An antibody Fv against Asgard Pcc1

The surface this antibody covers on Pcc1, a transcription factor from the Asgard group, combines a helical face with a neighbouring loop, and offers a mix of charged, polar and hydrophobic side chains. All structures and outcomes here are computed predictions, untested by experiment.

Target: MPIHKKQSGPIISCQANLELDFENSTTAQLVLEALLPESDSIPSDRAIATLSAKGSILSIDITASDLTALRASMNSYLAWASSCQRALELLDASP

Starting Fv: VH: EVQLQQSGPELVQPGASVKISCKTSGYDFTPYYSHWVKQSHGKSLEWIGGIKVKNDKTSYKQSFKDKATLTVDKSSSTAYMELNSLTSEDSAVYYCATYDFLYWGQGTLVTVSA VL: DILLTQSPAILSVSPGERVSFSCRASQSVLENLHWFQQRINGSPRLLIEYADVRLSGIPSRFSGSGSGTDFTLTINSVESEDIADYYCQQLFRYPLTFGSGTKLEIK

The predicted pose of the binder on its target:
């Protein structure tokens, strides 16, 4: 659902809430700390994310100016969280 | 209709400064970065930096931190870039762009003559 | 810095042919890769955002594909007004970077 470009800019706001359960609070907090620097480094300002962790759940609240930007932002956070989890699993799987 | 209108061409001497303007019409871009891009003759595009008025955030490519100064005037919807201590290497077309590069100005030719 | 390598530097094709432009990123940008057209004496024009989303008003003969590090812009049937330089750009990490461009010539 793209923004109607004839209005010369976004008036519409799209939101998504991602909740990722890492099964313990230590992992959730570690993923949060890894993702905060990444969220500050994304240059696009068509999507803004707020990250927090409570218990084992990482919450990512995204507001975007259009559905394309929302989808791209969601995909980025899911990919980064997945990478963080794999990295933590490798550390735990030491021989 | 969104338009970014840049100031006209500049012919300047080495060592001088130039200030390029980029006036936005069609809606308020202050929530978004206004970006500046350099294109030397026959060369690719090089990002200089961006400025977002609403939260006073600026970002510069490291090589331009001492060359370019980005400012905005919210009341006139105009972004500015000042280039200092000009040399022949600064001769280029300079573009402003906003809304993640969906909208571009027409470009401003800066020529630094010896 | 994320380097974007475009190949080839020049594409020369006949009208009606299918043509593809390659852009390779030095590290993953996920889908944060955008394509621009620049006609002679013109400003860059955004064609494709987020790897494969065509902007409103862009002819359907343009399409984009790829993710991560390897991206392709395709013109299904080239027309004479497509003579231009084509650039990829990442909007994933500062500093923002553009590819070196591919020039499309029509014979």
């Amino acid at each position: 659902m793209p923004i109607h470009k004839k209005q010369s800019g976004p008036i519409i706001s799209c939101q998504a809430n991602l909740e990722l359960d890492f099964e313990n609070s230590t992992t959730a907090q570690l993923v949060l700390e890894a993702l905060l620097p990444e969220s500050d480094s994304i240059p696009s300002d068509r999507a803004i994310a707020t990250l927090s962790a409570k218990g084992s759940i990482l919450s990512i609240d995204i507001t975007a100016s259009d559905l394309t930007a929302l989808r791209a932002s969601m995909n980025s956070y899911l990919a980064w969280a997945s990478s963080c989890q794999r990295a933590l699993e490798l550390l735990d799987a030491s021989p | 209709e969104v338009q970014l209108q840049q100031s006209g061409p500049e012919l300047v001497q080495p060592g001088a400064s130039v200030k390029i303007s980029c006036k936005t019409s069609g809606y308020d871009f202050t929530p978004y970065y206004s970006h500046w891009v350099k294109q030397s003759h026959g060369k690719s595009l090089e990002w200089i930096g961006g400025i977002k008025v609403k939260n006073d955030k600026t970002s510069y490519k490291q090589s331009f931190k001492d060359k370019a100064t980005l400012t905005v005037d919210k009341s006139s919807s105009t972004a500015y870039m000042e280039l200092n201590s000009l040399t022949s290497e600064d001769s280029a077309v300079y573009y402003c762009a906003t809304y993640d590069f969906l909208y571009w100005g027409q470009g401003t030719l800066v020529t630094v003559s010896a | 810095d994320i380097l974007l390598t475009q190949s080839p530097a020049i594409l020369s094709v006949s009208p009606g042919e299918r043509v593809s432009f390659s852009c390779r990123a030095s590290q993953s940008v996920l889908e944060n890769l955008h394509w621009f057209q620049q006609r002679i004496n013109g400003s860059p024009r955004l064609l494709i955002e987020y790897a494969d989303v065509r902007l409103s008003g862009i002819p359907s003969r343009f399409s984009g594909s790829g993710s991560g590090t390897d991206f392709t812009l395709t013109i299904n049937s080239v027309e004479s007004e497509d003579i231009a330089d084509y650039y990829c750009q990442q909007l994933f990490r500062y500093p923002l970077t553009f590819g070196s461009g591919t020039k499309l010539e029509i014979k």

Numbering is sequential along each chain. Antibody residues are marked VH or VL, and unmarked residues are the target's. Each mutant is built on and compared with the reference, the best design so far.

We begin with VH Y33S in CDR-H1, where the tyrosine rests against D45 and forms a backbone hydrogen bond to it. With this substitution, the predicted affinity rises. Serine keeps the backbone bond and adds one from its hydroxyl, which probably suits a carboxylate better than contact with a ring. This becomes the reference.

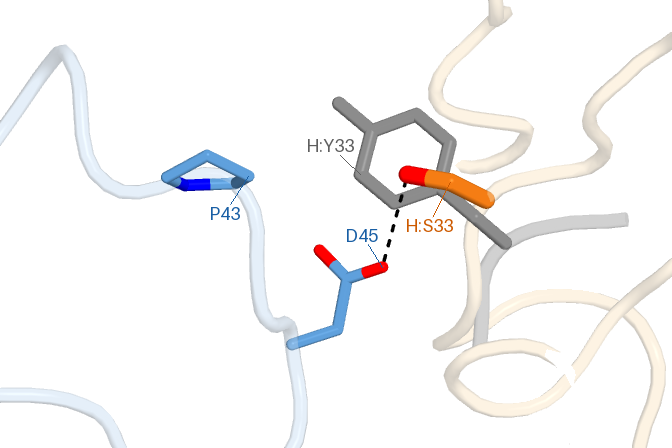
VH Y33S beside target P43 and D45, with the old side chain gray, the new one orange and the target blue. Throughout, dashed lines are the polar contacts of just the one model drawn; a bond that most other predictions lack is treated as absent in the text.

VL L30I and E31L come together in CDR-L1. The leucine touches S76 and A79, while the glutamate pairs with R71, contacts A72 and hydrogen-bonds to N75. After both substitutions, the computed affinity is higher. VL I30 extends to N75, VL L31 lies against R71 and N75, and VL N32 gains a hydrogen bond to S76. Hydrophobic cover of this helix may outweigh the lost polar bonds, though neither substitution can be credited alone. Both are carried forward.

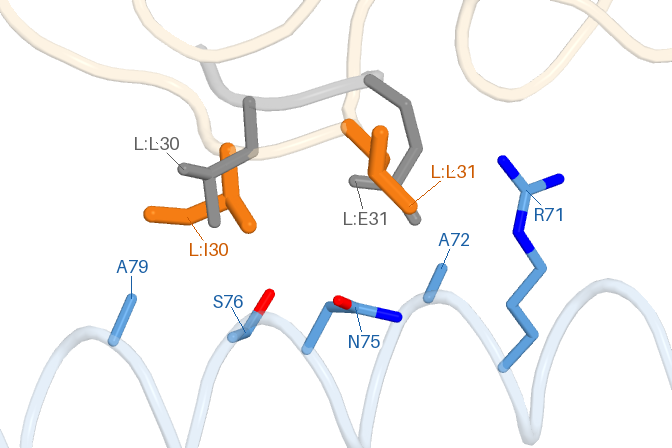
VL L30I and E31L with target R71, A72, N75, S76 and A79.

VH P31R replaces a CDR-H1 proline that only grazes D45. The modelled interaction is essentially undisturbed. Arginine reaches I11, and VL I30 picks up W80, but these contacts bring no evident benefit. The reference stands.

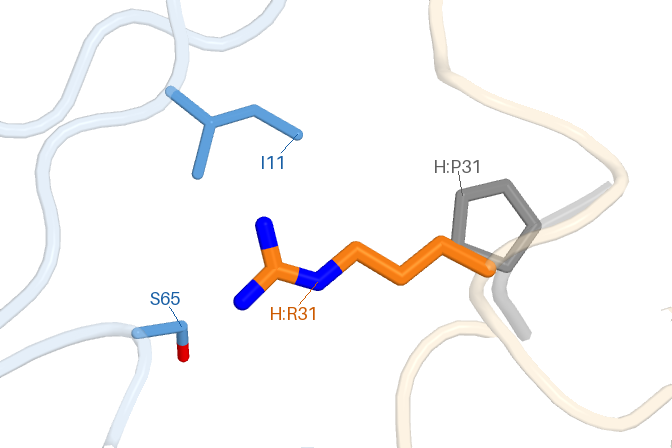
VH P31R with target I11 and S65.

VH P31A puts a small side chain in place of the same proline. My reading of the prediction is that binding is about unchanged. Alanine also just brushes D45, so this position seems too peripheral to matter much. Proline stays.

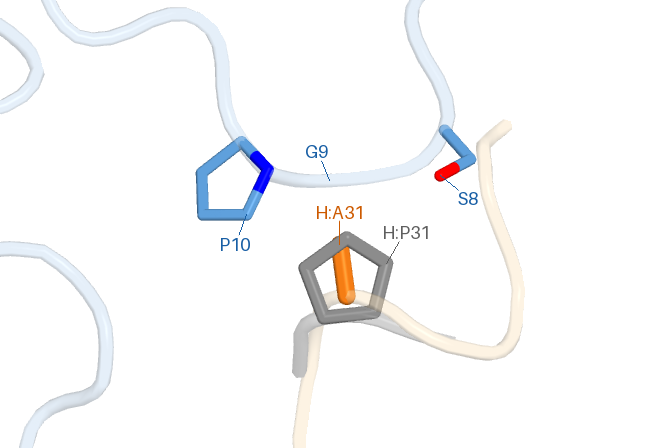
VH P31A with target S8, G9 and P10.

VL F92L alters the CDR-L3 residue lying against W80. If it is made, the antibody is expected to bind better. Leucine keeps that contact and VL I30 now reaches W80 too, while VL Y50 loses A69. The smaller side chain may fit more easily around the tryptophan. This is the new reference.

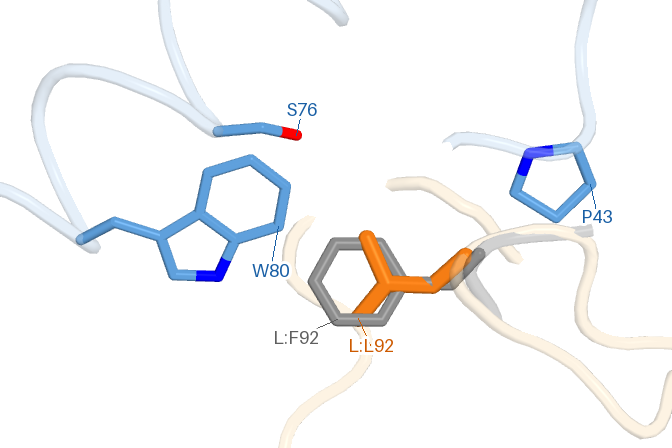
VL F92L with target P43, S76 and W80.

VH Y32F removes the hydroxyl from a CDR-H1 tyrosine that now scarcely meets D45. According to the model, binding is largely unaffected. Phenylalanine is equally marginal, suggesting that the hydroxyl contributes little. We keep tyrosine.

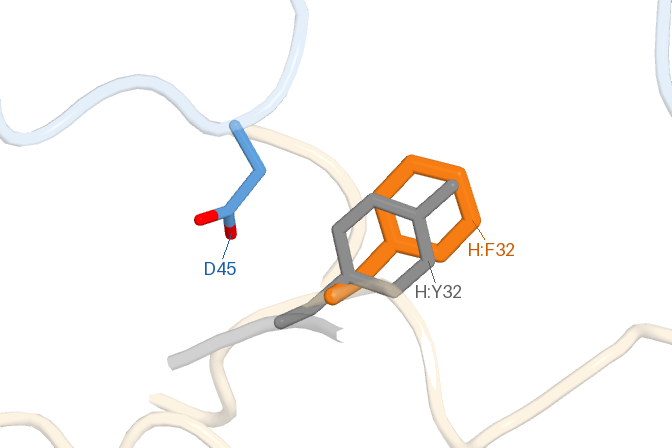
VH Y32F beside target D45.

VL D52R reverses the charge of a CDR-L2 aspartate that forms a salt bridge with R71. With this substitution, the predicted affinity falls. The arginine finds no stable partner, and losing the ion pair is the likely cost. Aspartate stays.

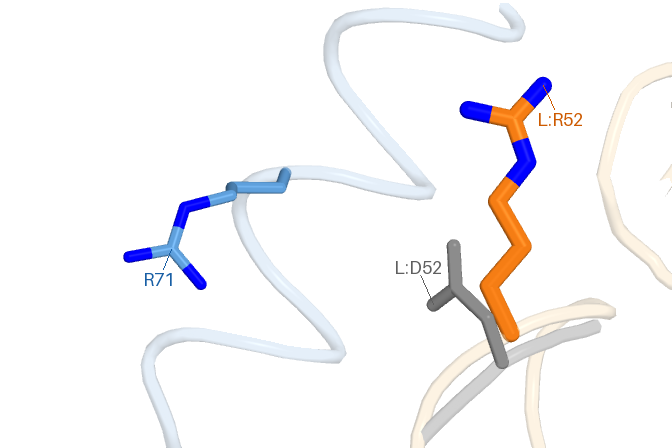
VL D52R beside target R71.

VL L91Y enlarges a CDR-L3 residue that sits against P43. After the substitution, the computed affinity is about the same. Tyrosine touches both P43 and S44, so there seems to be room for a ring but no reward for it. The reference keeps leucine.

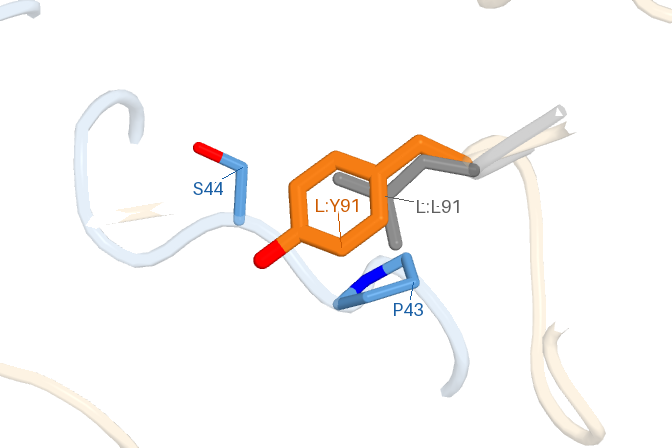
VL L91Y with target P43 and S44.

VL N32G removes the CDR-L1 side chain that hydrogen-bonds to S76. The predicted interaction is hardly disturbed. Glycine makes no lasting contact, so that bond appears dispensable, perhaps because water serves the serine equally well. The reference is unchanged.

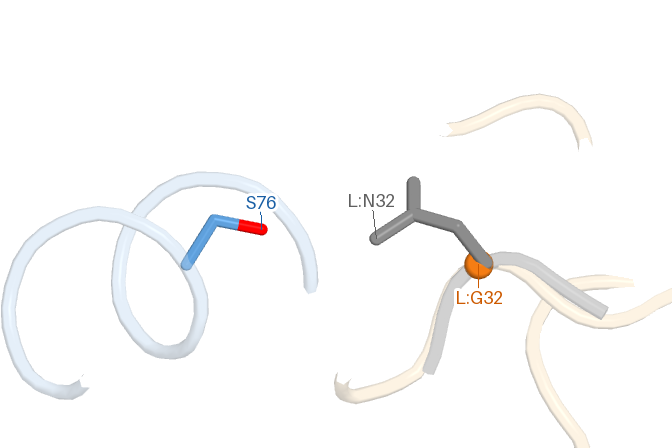
VL N32G beside target S76.

VL E49R changes a framework glutamate that pairs with R46 and touches T68. My reading of the model is that this greatly weakens binding. Arginine keeps the T68 contact and forms a salt bridge with D66, but places its positive charge beside R46. The new pair apparently cannot compensate for turning an attraction into a repulsion. Glutamate stays.

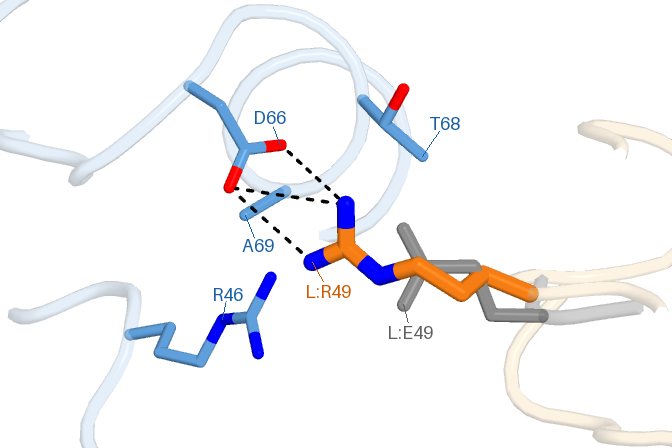
VL E49R with target R46, D66, T68 and A69.

VL Y50F concerns the CDR-L2 ring lying over T68 and A72. If it is made, the antibody is expected to bind about equally well. Phenylalanine keeps those contacts and adds A69 and a backbone hydrogen bond with R71. The ring seems sufficient without its hydroxyl, but the reference retains tyrosine.

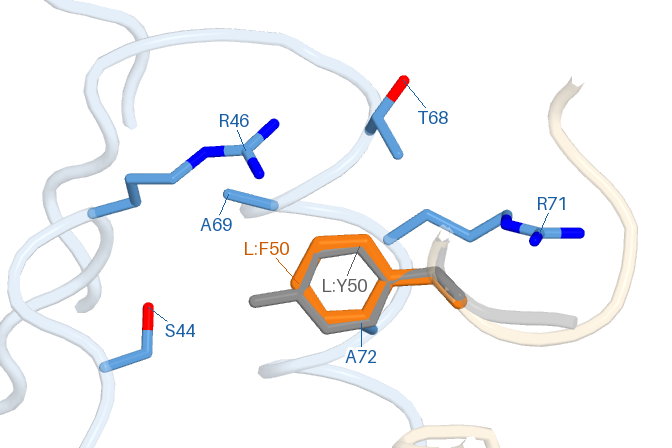
VL Y50F with target R46, T68, A69, R71 and A72.

VL D52W and L91S together replace the acidic partner of R71 and the leucine against P43. According to the model, binding decreases sharply. Tryptophan leans on R71 without balancing its charge, and serine hardly reaches P43. Either loss could be responsible, or both, and neither substitution is kept.

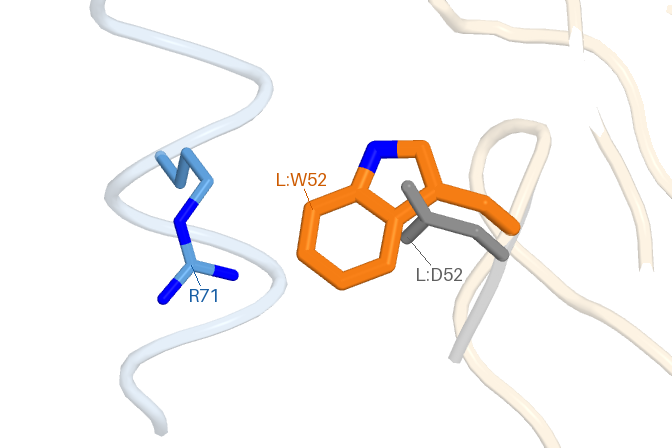
VL D52W beside target R71.

VH K52R exchanges the CDR-H2 lysine that forms a salt bridge with D45. With this substitution, the predicted affinity stays about where it was. Arginine preserves the bridge and adds a hydrogen bond to the I42 backbone, so either base seems to serve. Lysine remains.

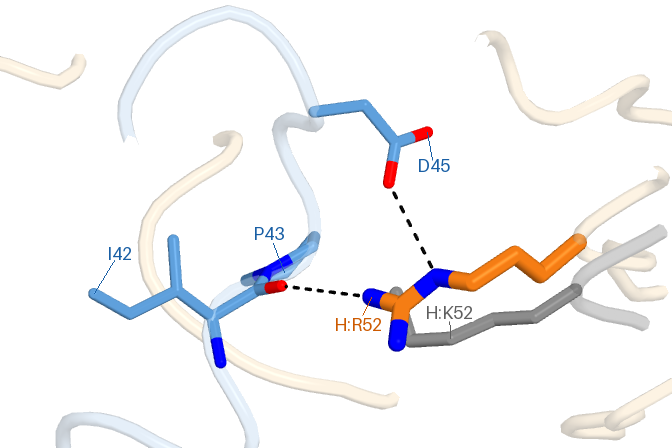
VH K52R with target I42, P43 and D45.

VH S33K replaces the serine hydrogen-bonded to D45. After the substitution, the computed affinity is much the same. Lysine keeps the backbone bond, forms a salt bridge with D45 and reaches the P43 backbone. Both side chains bond directly to the carboxylate, which may be what counts, though the contacts do not explain why lysine's extras add nothing. Serine stays.

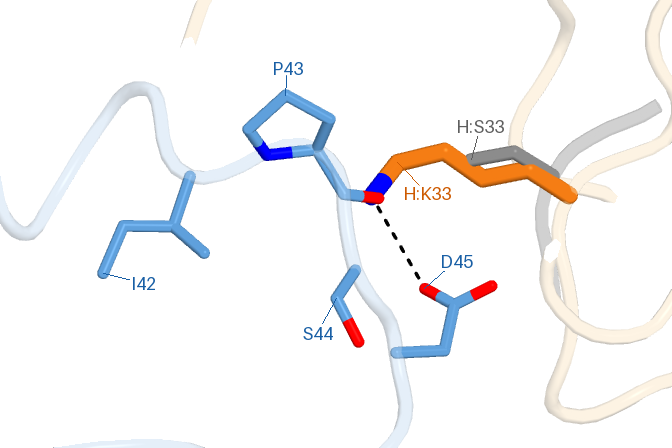
VH S33K with target I42, P43, S44 and D45.

VH D100A shortens a CDR-H3 aspartate that hydrogen-bonds to S44 and lies against S44 and R46, close to the like charge of D45. Due to this substitution, the modelled interaction is undermined. Alanine retains only a glancing contact with R46. The lost grip on the loop probably outweighs any relief from repulsion, and we keep aspartate.

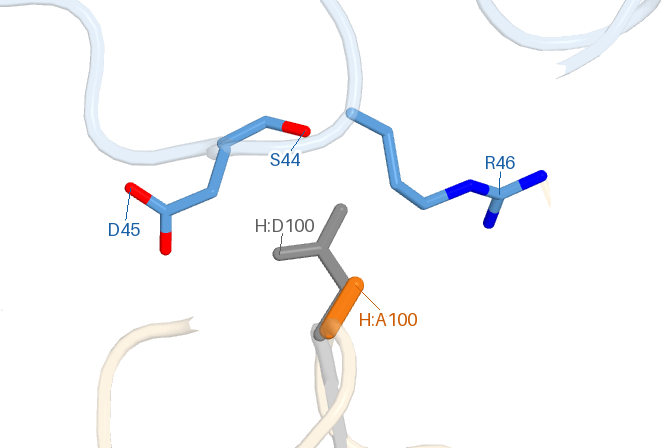
VH D100A with target S44, D45 and R46.

VL I30F puts a ring in place of the isoleucine spanning N75, S76, A79 and W80. My reading of the prediction is that binding is about unchanged. Phenylalanine loses N75 but covers the rest, so this patch seems to accept either hydrophobic shape. Isoleucine remains.

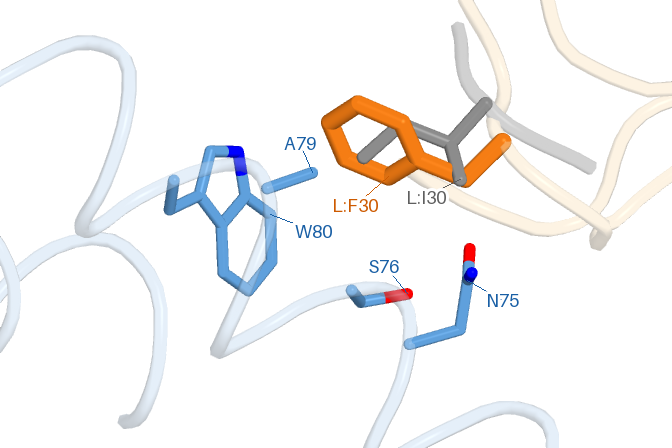
VL I30F with target N75, S76, A79 and W80.

VL D52E and L92F lengthen the acid paired with R71 and restore the ring against W80. If both are made, the antibody is expected to bind worse. The salt bridge survives and phenylalanine touches W80, but VL I30 loses its contact there. This agrees with the earlier preference for leucine at VL 92, although the glutamate's own effect is not isolated. Neither is kept.

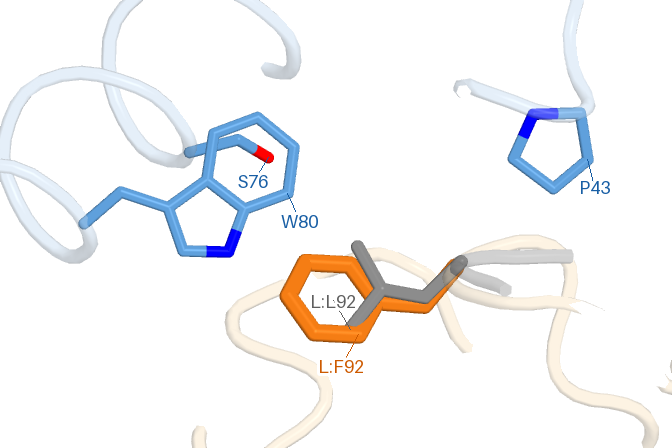
VL L92F with target P43, S76 and W80.

The best design overall carries VH Y33S and VL L30I, E31L and F92L. It is predicted to bind far better than the starting Fv, with moderate confidence in the modelled interface.

Final Fv: VH: EVQLQQSGPELVQPGASVKISCKTSGYDFTPYSSHWVKQSHGKSLEWIGGIKVKNDKTSYKQSFKDKATLTVDKSSSTAYMELNSLTSEDSAVYYCATYDFLYWGQGTLVTVSA VL: DILLTQSPAILSVSPGERVSFSCRASQSVILNLHWFQQRINGSPRLLIEYADVRLSGIPSRFSGSGSGTDFTLTINSVESEDIADYYCQQLLRYPLTFGSGTKLEIK

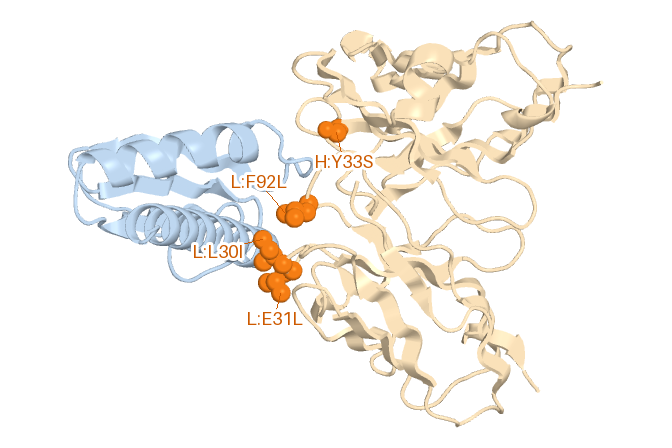
The final complex, with the target pale blue, the Fv pale orange and side chains that differ from the start as orange spheres.

For this target, the predictions favor acidic partners for the arginines: glutamate at VL 49 for R46 and aspartate at VL 52 for R71. On the loop, they favor aspartate at VH 100 against S44 and R46, with D45 held by serine or lysine at VH 33 and by lysine or arginine at VH 52. Along the helix, they favor a hydrophobic pair at VL 30 and 31, leucine over phenylalanine at VL 92 against W80, and they accept either tyrosine or phenylalanine at VL 50. Leucine or tyrosine at VL 91 covers P43. VL R93 pairs with E38, and VL Y94 and L96 also meet P43, but these were never varied.

The predictions argue against positive charge at VL 49 or 52, alanine at VH 100, and tryptophan at VL 52 combined with serine at VL 91. The substitutions tried at VH 31, VH 32 and VL 32 make little difference, and extra contacts alone are no guarantee of better predicted binding.